# Fitting a helical minibinder to a BON domain protein

The target comes from a BON domain-containing protein of a Caldilineaceae bacterium: MVRVDQNTTDRIVAWRVRDALAAHPLLGGHMAQITVIASYEGVVLDGWAHDEEVRRLAETLARRAAGARSIQTNLTMRCTRRQTFEHS

The starting design is a 93-residue minibinder: NPPSPEEQKIIDELDERTMAYMKKIVKLVLELLSELDNPSSPEDEERILRKLKFLMRMFIRFSNFYDKLDEEPVEDLIEEFEEISREFEAFLA

Modelled complex:
């Protein structure tokens, strides 16, 4: 039952990645909004991240959860911009 | 009642400082996750996990505080920020 085991593994990997990212407060609300898309070839992270460090965190957590599956990042970077009165 | 211009300046500074702390926590978590790849012992692994747990809790506190910037009197915001930042700075020491 290799195909059944492989499909189950792909679903388990996708749920593991989703759980790892959803459980991580650093990847919520203010810092990122990420959707996890799993395929037979790997895992895709789609959405946005506040900056490069948040993107790297998401990738790191996803790789840890995905095991041997590849991670592809489709995260746009969205810096919070302050209306400046002194710091611009 | 909306804050005065002077109060808004303070709120903007708290916003900036809170975001800076949240970004610093992200960087520290990345470093600890890297250490977690090759812990020197089970005891070292537990220490790293405890630090990660603390950082997650502090991030939640800063994030909740960030949401309050629009909702609370400035005097209360200053006091809460000092409390949260003092605890986090003690961890860094």
């Amino acid at each position: 039952m290799v195909r059944v085991d492989q499909n189950t593994t792909d679903r388990i990997v996708a749920w593991r990645v989703r759980d790892a990212l959803a459980a991580h407060p650093l990847l919520g609300g203010h810092m990122a909004q990420i959707t996890v898309i799993a395929s037979y070839e790997g895992v895709v992270l789609d959405g946005w991240a506040h900056d490069e460090e948040v993107r790297r965190l998401a990738e790191t957590l996803a790789r840890r959860a995905a095991g041997a599956r590849s991670i592809q990042t489709n995260l746009t970077m969205r810096c919070t911009r302050r209306q400046t009165f002194e710091h611009s | 009642n909306p804050p005065s211009p002077e109060e808004q300046k303070i709120i903007d500074e708290l916003d900036e400082r809170t975001m800076a702390y949240m970004k610093k926590i992200v960087k520290l978590v990345l470093e600890l996750l890297s250490e977690l790849d090759n812990p020197s012992s089970p005891e070292d692994e537990e220490r790293i996990l405890r630090k990660l747990k603390f950082l997650m809790r502090m991030f939640i506190r800063f994030s909740n505080f960030y949401d309050k910037l629009d909702e609370e009197p400035v005097e209360d915001l200053i006091e809460e920020f000092e409390e949260i930042s003092r605890e986090f700075e003690a961890f860094l020491a």

The target site has a loop region, including Pro25, Leu26, His30 and Met31, and a helical face running from Glu53 to Arg64, preceded by His50 and Asp51. All structures and shifts in binding described here are predictions, not measurements. Below, residues belong to the binder unless assigned to the target.

## The binder's first and second helices

Step 1. With the starting design as the baseline, Met19Ile + Ile25Thr lowers predicted affinity. Neither design can be placed reliably on the target, so contacts cannot explain the loss. Both changes are dropped.

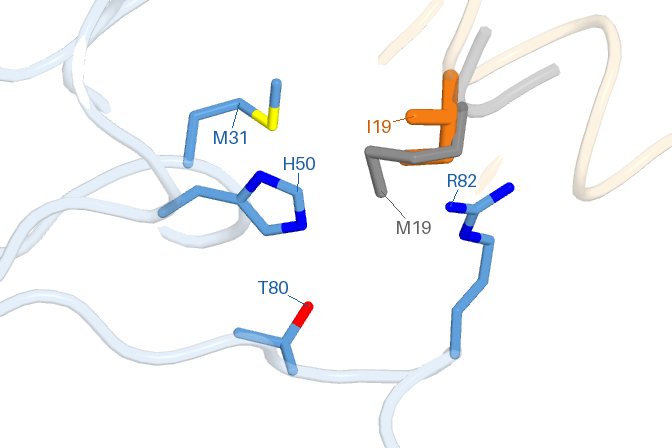
Met19Ile, with the old side chain in gray, the new one in orange, and target Met31, His50, Thr80 and Arg82 in blue. Each close-up shows one of several predicted models, with close polar atoms joined by dashes; the text follows the consensus of the predictions, so the two can differ.

Step 2. The Met56Lys + Tyr66Leu variant is predicted to bind far more strongly than the start. A defined complex appears, in which helix 2 sets Lys56 against target Pro25 and Leu66 against target His30. Both offer aliphatic carbons to a ring, and either could account for the gain. Both are kept.

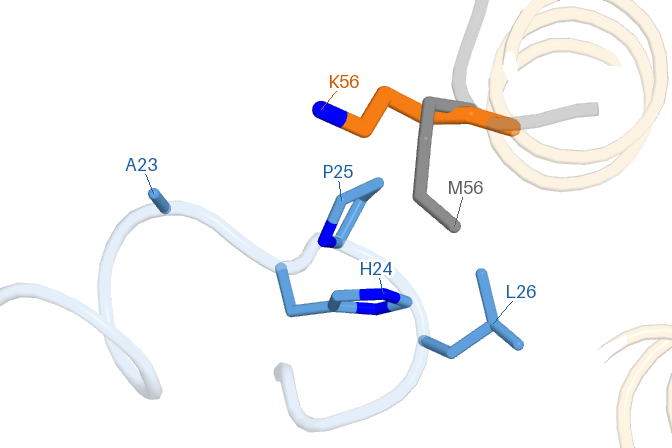
Met56Lys beside target Ala23, His24, Pro25 and Leu26.

## Around the target's loops

Step 3. Lys23Asn + Val29Leu gives much weaker computed binding than the best design so far. Beforehand, helix 1 rests Lys23 on target His50 and Val29 on target Leu26; afterward, the binder's placement is uncertain. Asparagine may be too short, or leucine too bulky. Neither is kept.

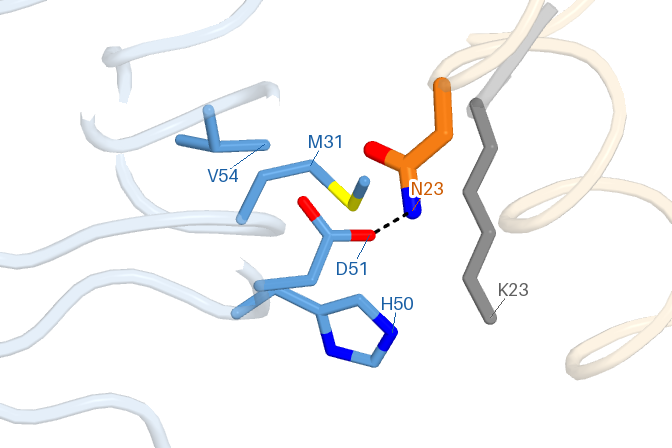
Lys23Asn with target Met31, His50, Asp51 and Val54.

Step 4. Relative to the best design so far, Lys23Met + Ser40Lys + Phe59Ala raises predicted affinity. Met23 trades target His50 for target Met31, Asp51, Glu53 and Val54, a partly greasy patch that plausibly suits an uncharged chain. Ala59 retains target Pro25 and Leu26 but gives up Met31, while Lys40, in a loop, makes no lasting contact. Elsewhere, Met22 and Ile25 reach target Leu26 and Leu33 reaches target Arg64, as Met19 leaves target His50 and Val29 leaves target Leu26. All three changes are carried forward.

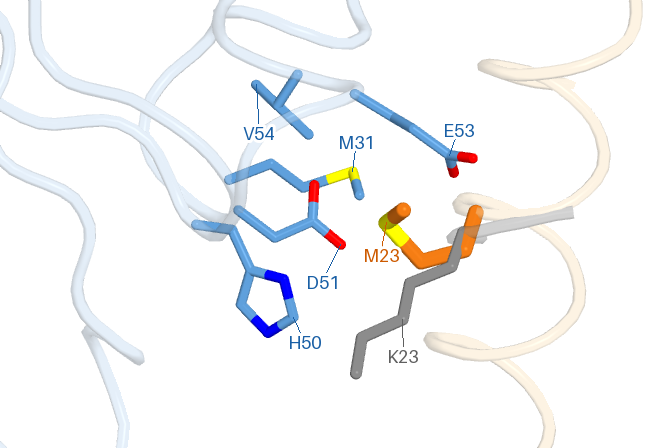
Lys23Met with target Met31, His50, Asp51, Glu53 and Val54.

Step 5. The Leu33Asp + Ala59Arg variant is expected to bind far less strongly and is discarded. Leu33 had lain against target Thr60 and Arg64, and Ala59 against target Pro25 and Leu26. No reliable complex remains, perhaps because burying either charge costs too much hydration.

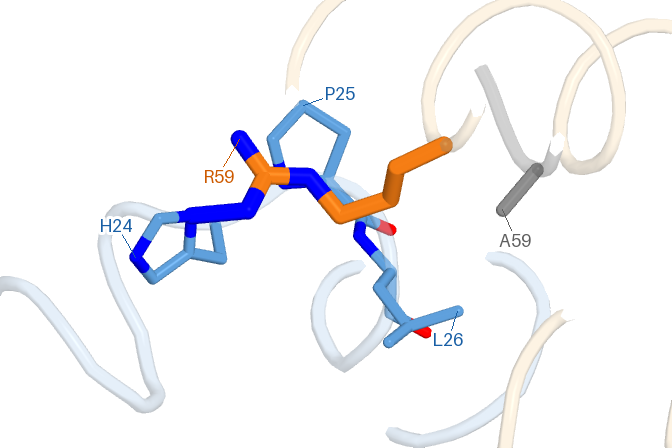
Ala59Arg beside target His24, Pro25 and Leu26.

Step 6. Met22Ala + Ser63Glu gives weaker computed binding. Shortening residue 22 preserves its contact with target Met31 but loses target Leu26. Residue 63 exchanges a backbone hydrogen bond with target His30 for packing against target Pro25, Leu26 and His30, which may leave a carboxylate in poor surroundings. Although Lys56 gains a hydrogen bond to the backbone of target Ala23, the pair is dropped.

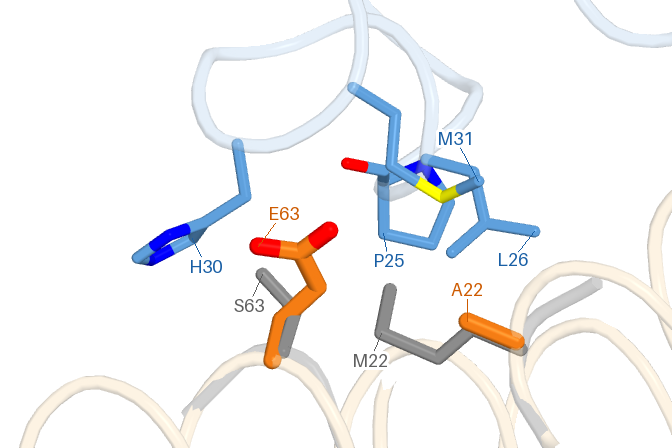
Ser63Glu and Met22Ala with target Pro25, Leu26, His30 and Met31.

Step 7. Against the best design so far, Lys27Arg + Ala59Phe sharply lowers predicted affinity and is set aside. The arrangement that held Lys27 on target Glu53 and Ala59 on target Pro25 and Leu26 becomes uncertain. Phenylalanine may crowd the loop, but an earlier complex accommodated it, so arginine could share the blame.

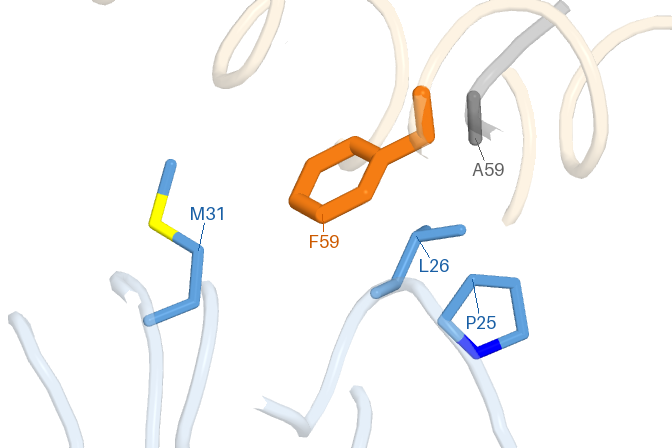
Ala59Phe beside target Pro25, Leu26 and Met31.

Step 8. The Leu36Tyr + Lys56Phe + Leu66Met variant is modelled as binding far less strongly and is not kept. Residue 36 still only grazes target Arg64, and residue 66 stays on target His30. The clearest difference is that residue 56 moves from target Pro25 to target His24, although its effect is not isolated.

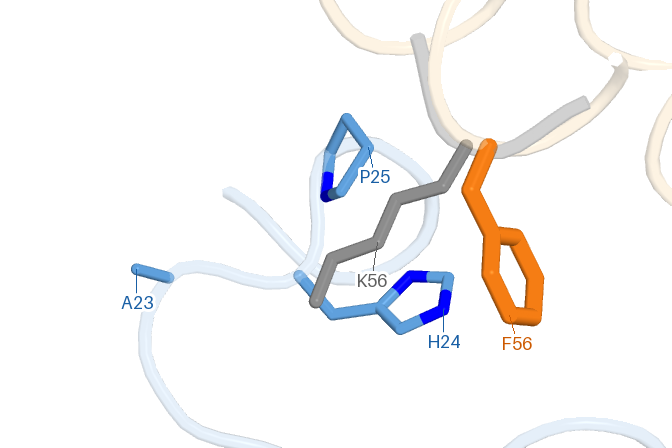
Lys56Phe with target Ala23, His24 and Pro25.

Step 9. For Lys56Ala + Ile60Phe, computed binding is weaker. Ala56 scarcely reaches target Pro25, while Phe60 touches that proline as isoleucine did, and Val29 gains target Leu57. The loss of lysine's long stem is a plausible cause. Both changes are dropped.

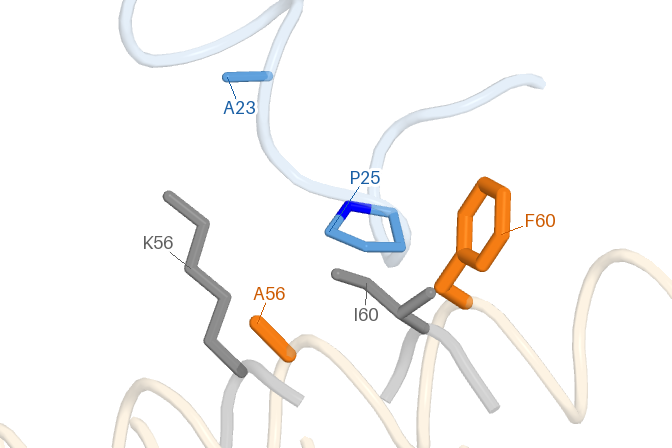
Lys56Ala and Ile60Phe with target Ala23 and Pro25.

## The contact face of helix 1

Step 10. Compared with the best design so far, Leu30Gln + Asp37Trp greatly lowers predicted affinity and is discarded. It replaces a leucine lying across target Glu53, Arg56 and Leu57, and an aspartate salt-bridged to target Arg64. Losing either the nonpolar cover or the charge pair could explain why no dependable placement remains.

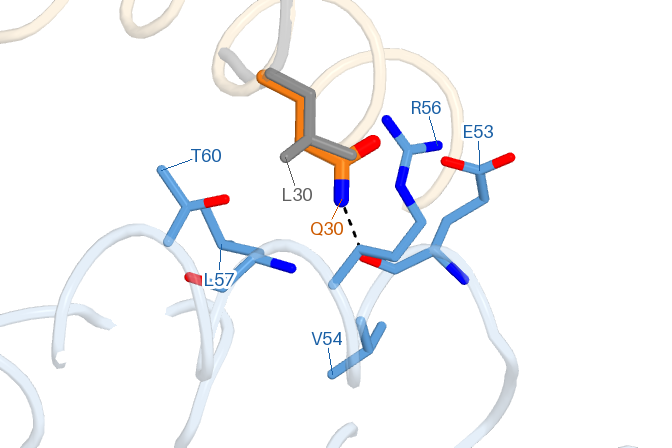
Leu30Gln with target Glu53, Val54, Arg56, Leu57 and Thr60.

Step 11. The Ile25Met + Glu45Arg variant is predicted to bind more strongly, and both changes are kept. Residue 25 stays on target Leu26, where flexible methionine may fit better than branched isoleucine, while Leu30 loses target Glu53. Residue 45 has no persistent contact in either form, though a longer-range charge effect is possible.

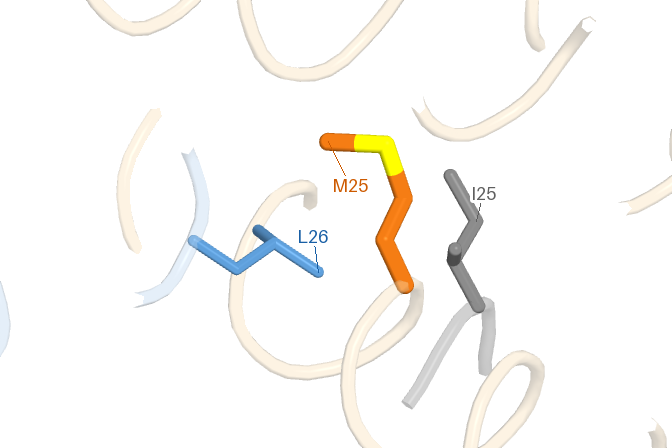
Ile25Met beside target Leu26.

Step 12. Glu16Met + Met23Ile + Leu30Arg gives weaker computed binding, so none is retained. Residue 16 loses a faint contact with target Thr84. Met23 by now touches target Met31, His50, Asp51 and Val54; isoleucine loses the last two and picks up target Phe85. Arg30 keeps leucine's packing partners and forms a salt bridge with target Glu53, but repulsion from nearby target Arg56 may offset it.

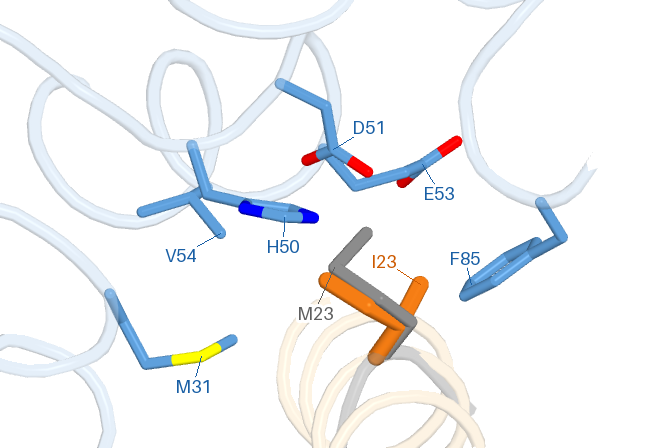
Met23Ile with target Met31, His50, Asp51, Val54 and Phe85.

Step 13. With the best design so far as the baseline, Val26Leu + Leu66Val steeply lowers predicted affinity. Val26 had nestled among target Leu26, Glu53, Val54 and Leu57, with Leu66 on target His30; now the complex is poorly defined. Leucine may overfill the first spot, or valine fall short of the second. Both are dropped.

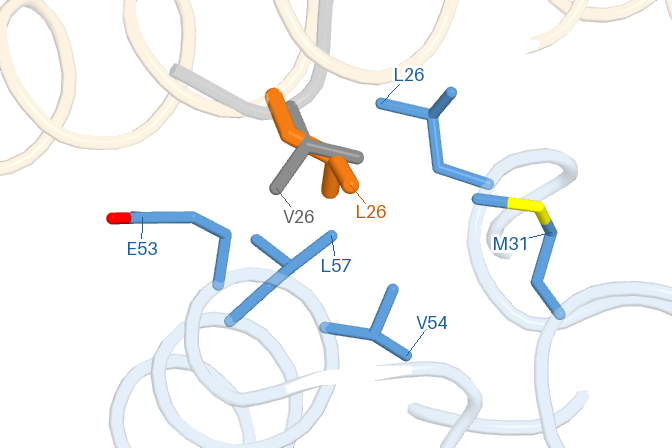
Val26Leu among target Leu26, Met31, Glu53, Val54 and Leu57.

## The rim and centre of the interface

Step 14. The Leu36Val + Ile60Gly variant is expected to bind more strongly and is carried forward. Residue 36 still just brushes target Arg64. Gly60 nearly lets go of target Pro25, while Lys56 gains target Ala23. Removing bulk may let helix 2 settle against the loop, despite glycine's usual cost to helix stability.

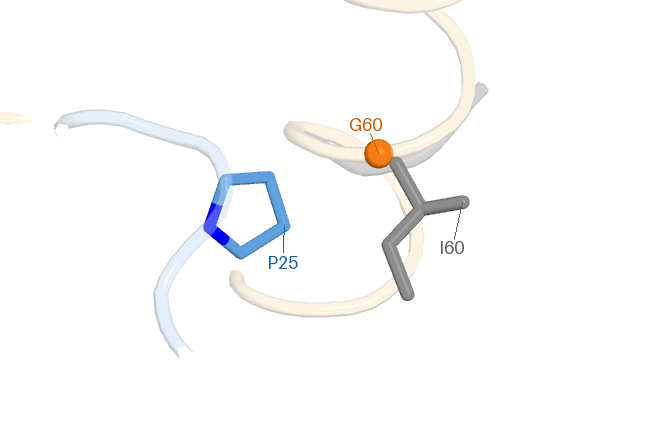
Ile60Gly beside target Pro25.

Step 15. For Met19Asp + Val36Leu, computed binding is weaker. Asp19 keeps only a trace of methionine's contact with target Met31, and residue 36 remains marginal at target Arg64. Lost nonpolar packing at position 19 seems the likelier cause. Neither change is kept.

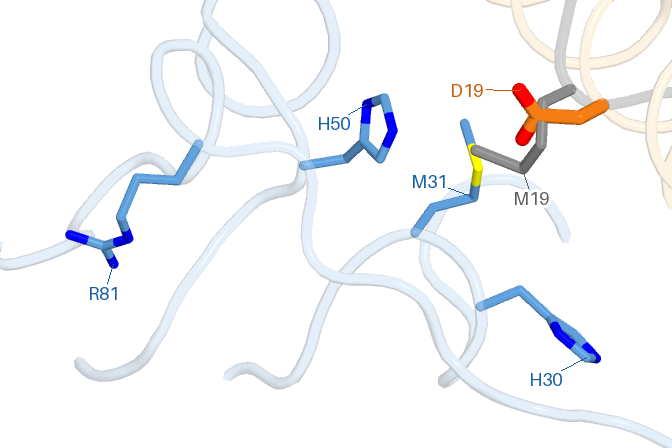
Met19Asp with target His30, Met31, His50 and Arg81.

Step 16. Against the best design so far, Val26Leu + Ser63Glu greatly lowers predicted affinity and is discarded. Residue 26 keeps its partners, but Met25, Val29 and Lys56 lose target Leu26, Leu57 and Ala23, respectively. Glu63 touches target His30 without the backbone hydrogen bond. Together with step 13, this suggests that leucine props the surfaces apart, though it is never tested alone.

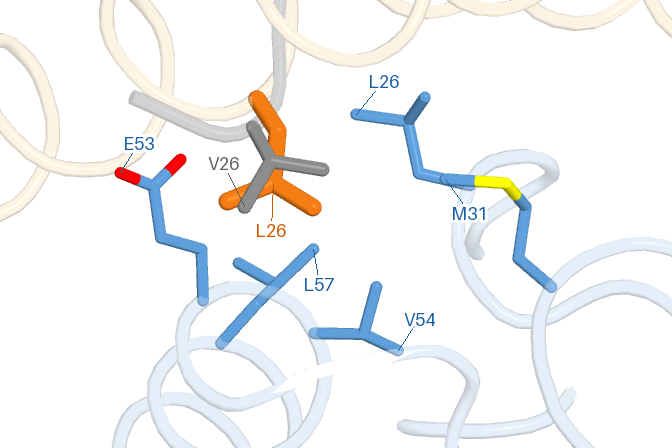
Val26Leu with target Leu26, Met31, Glu53, Val54 and Leu57.

## The interface as a whole

The best design overall comes from step 14, with a confidently modelled interface and far stronger predicted binding than the start: NPPSPEEQKIIDELDERTMAYMMKMVKLVLELLSEVDNPKSPEDRERILRKLKFLKRMAGRFSNFLDKLDEEPVEDLIEEFEEISREFEAFLA

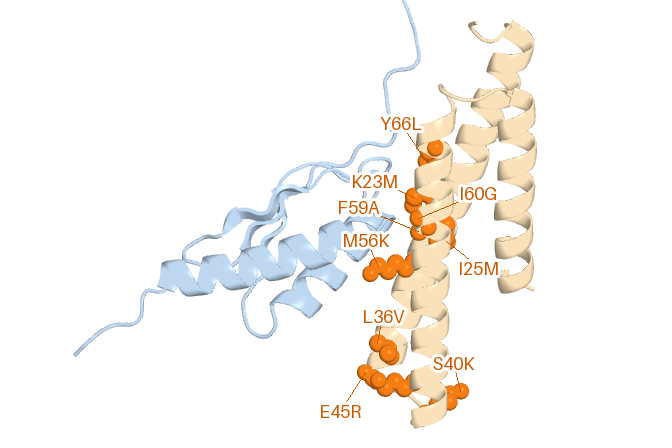
The final complex, with the target in pale blue, the binder in pale orange, and side chains that differ from the start as orange spheres.

The predictions favor a nonpolar face on helix 1. Methionines at 19, 22, 23 and 25 together cover target Leu26, Met31 and Val54, with a compact valine at 26 in the centre. Val29, Leu30 and Leu33 follow the target helix, flanked by Lys27 on target Glu53 and Asp37 paired with target Arg64.

On helix 2, they favor a long lysine at 56 and small residues at 59 and 60 around target Pro25. Target His30 is met by packing from Leu66 and hydrogen bonds from Ser63 and Asp67. Because the changes come in groups, the cautions are inferences: avoid extra bulk at 26, 59 and 60, an aromatic or very short residue at 56, polar replacements at 19, 30 and 33, glutamate at 63, and loss of the acid at 37.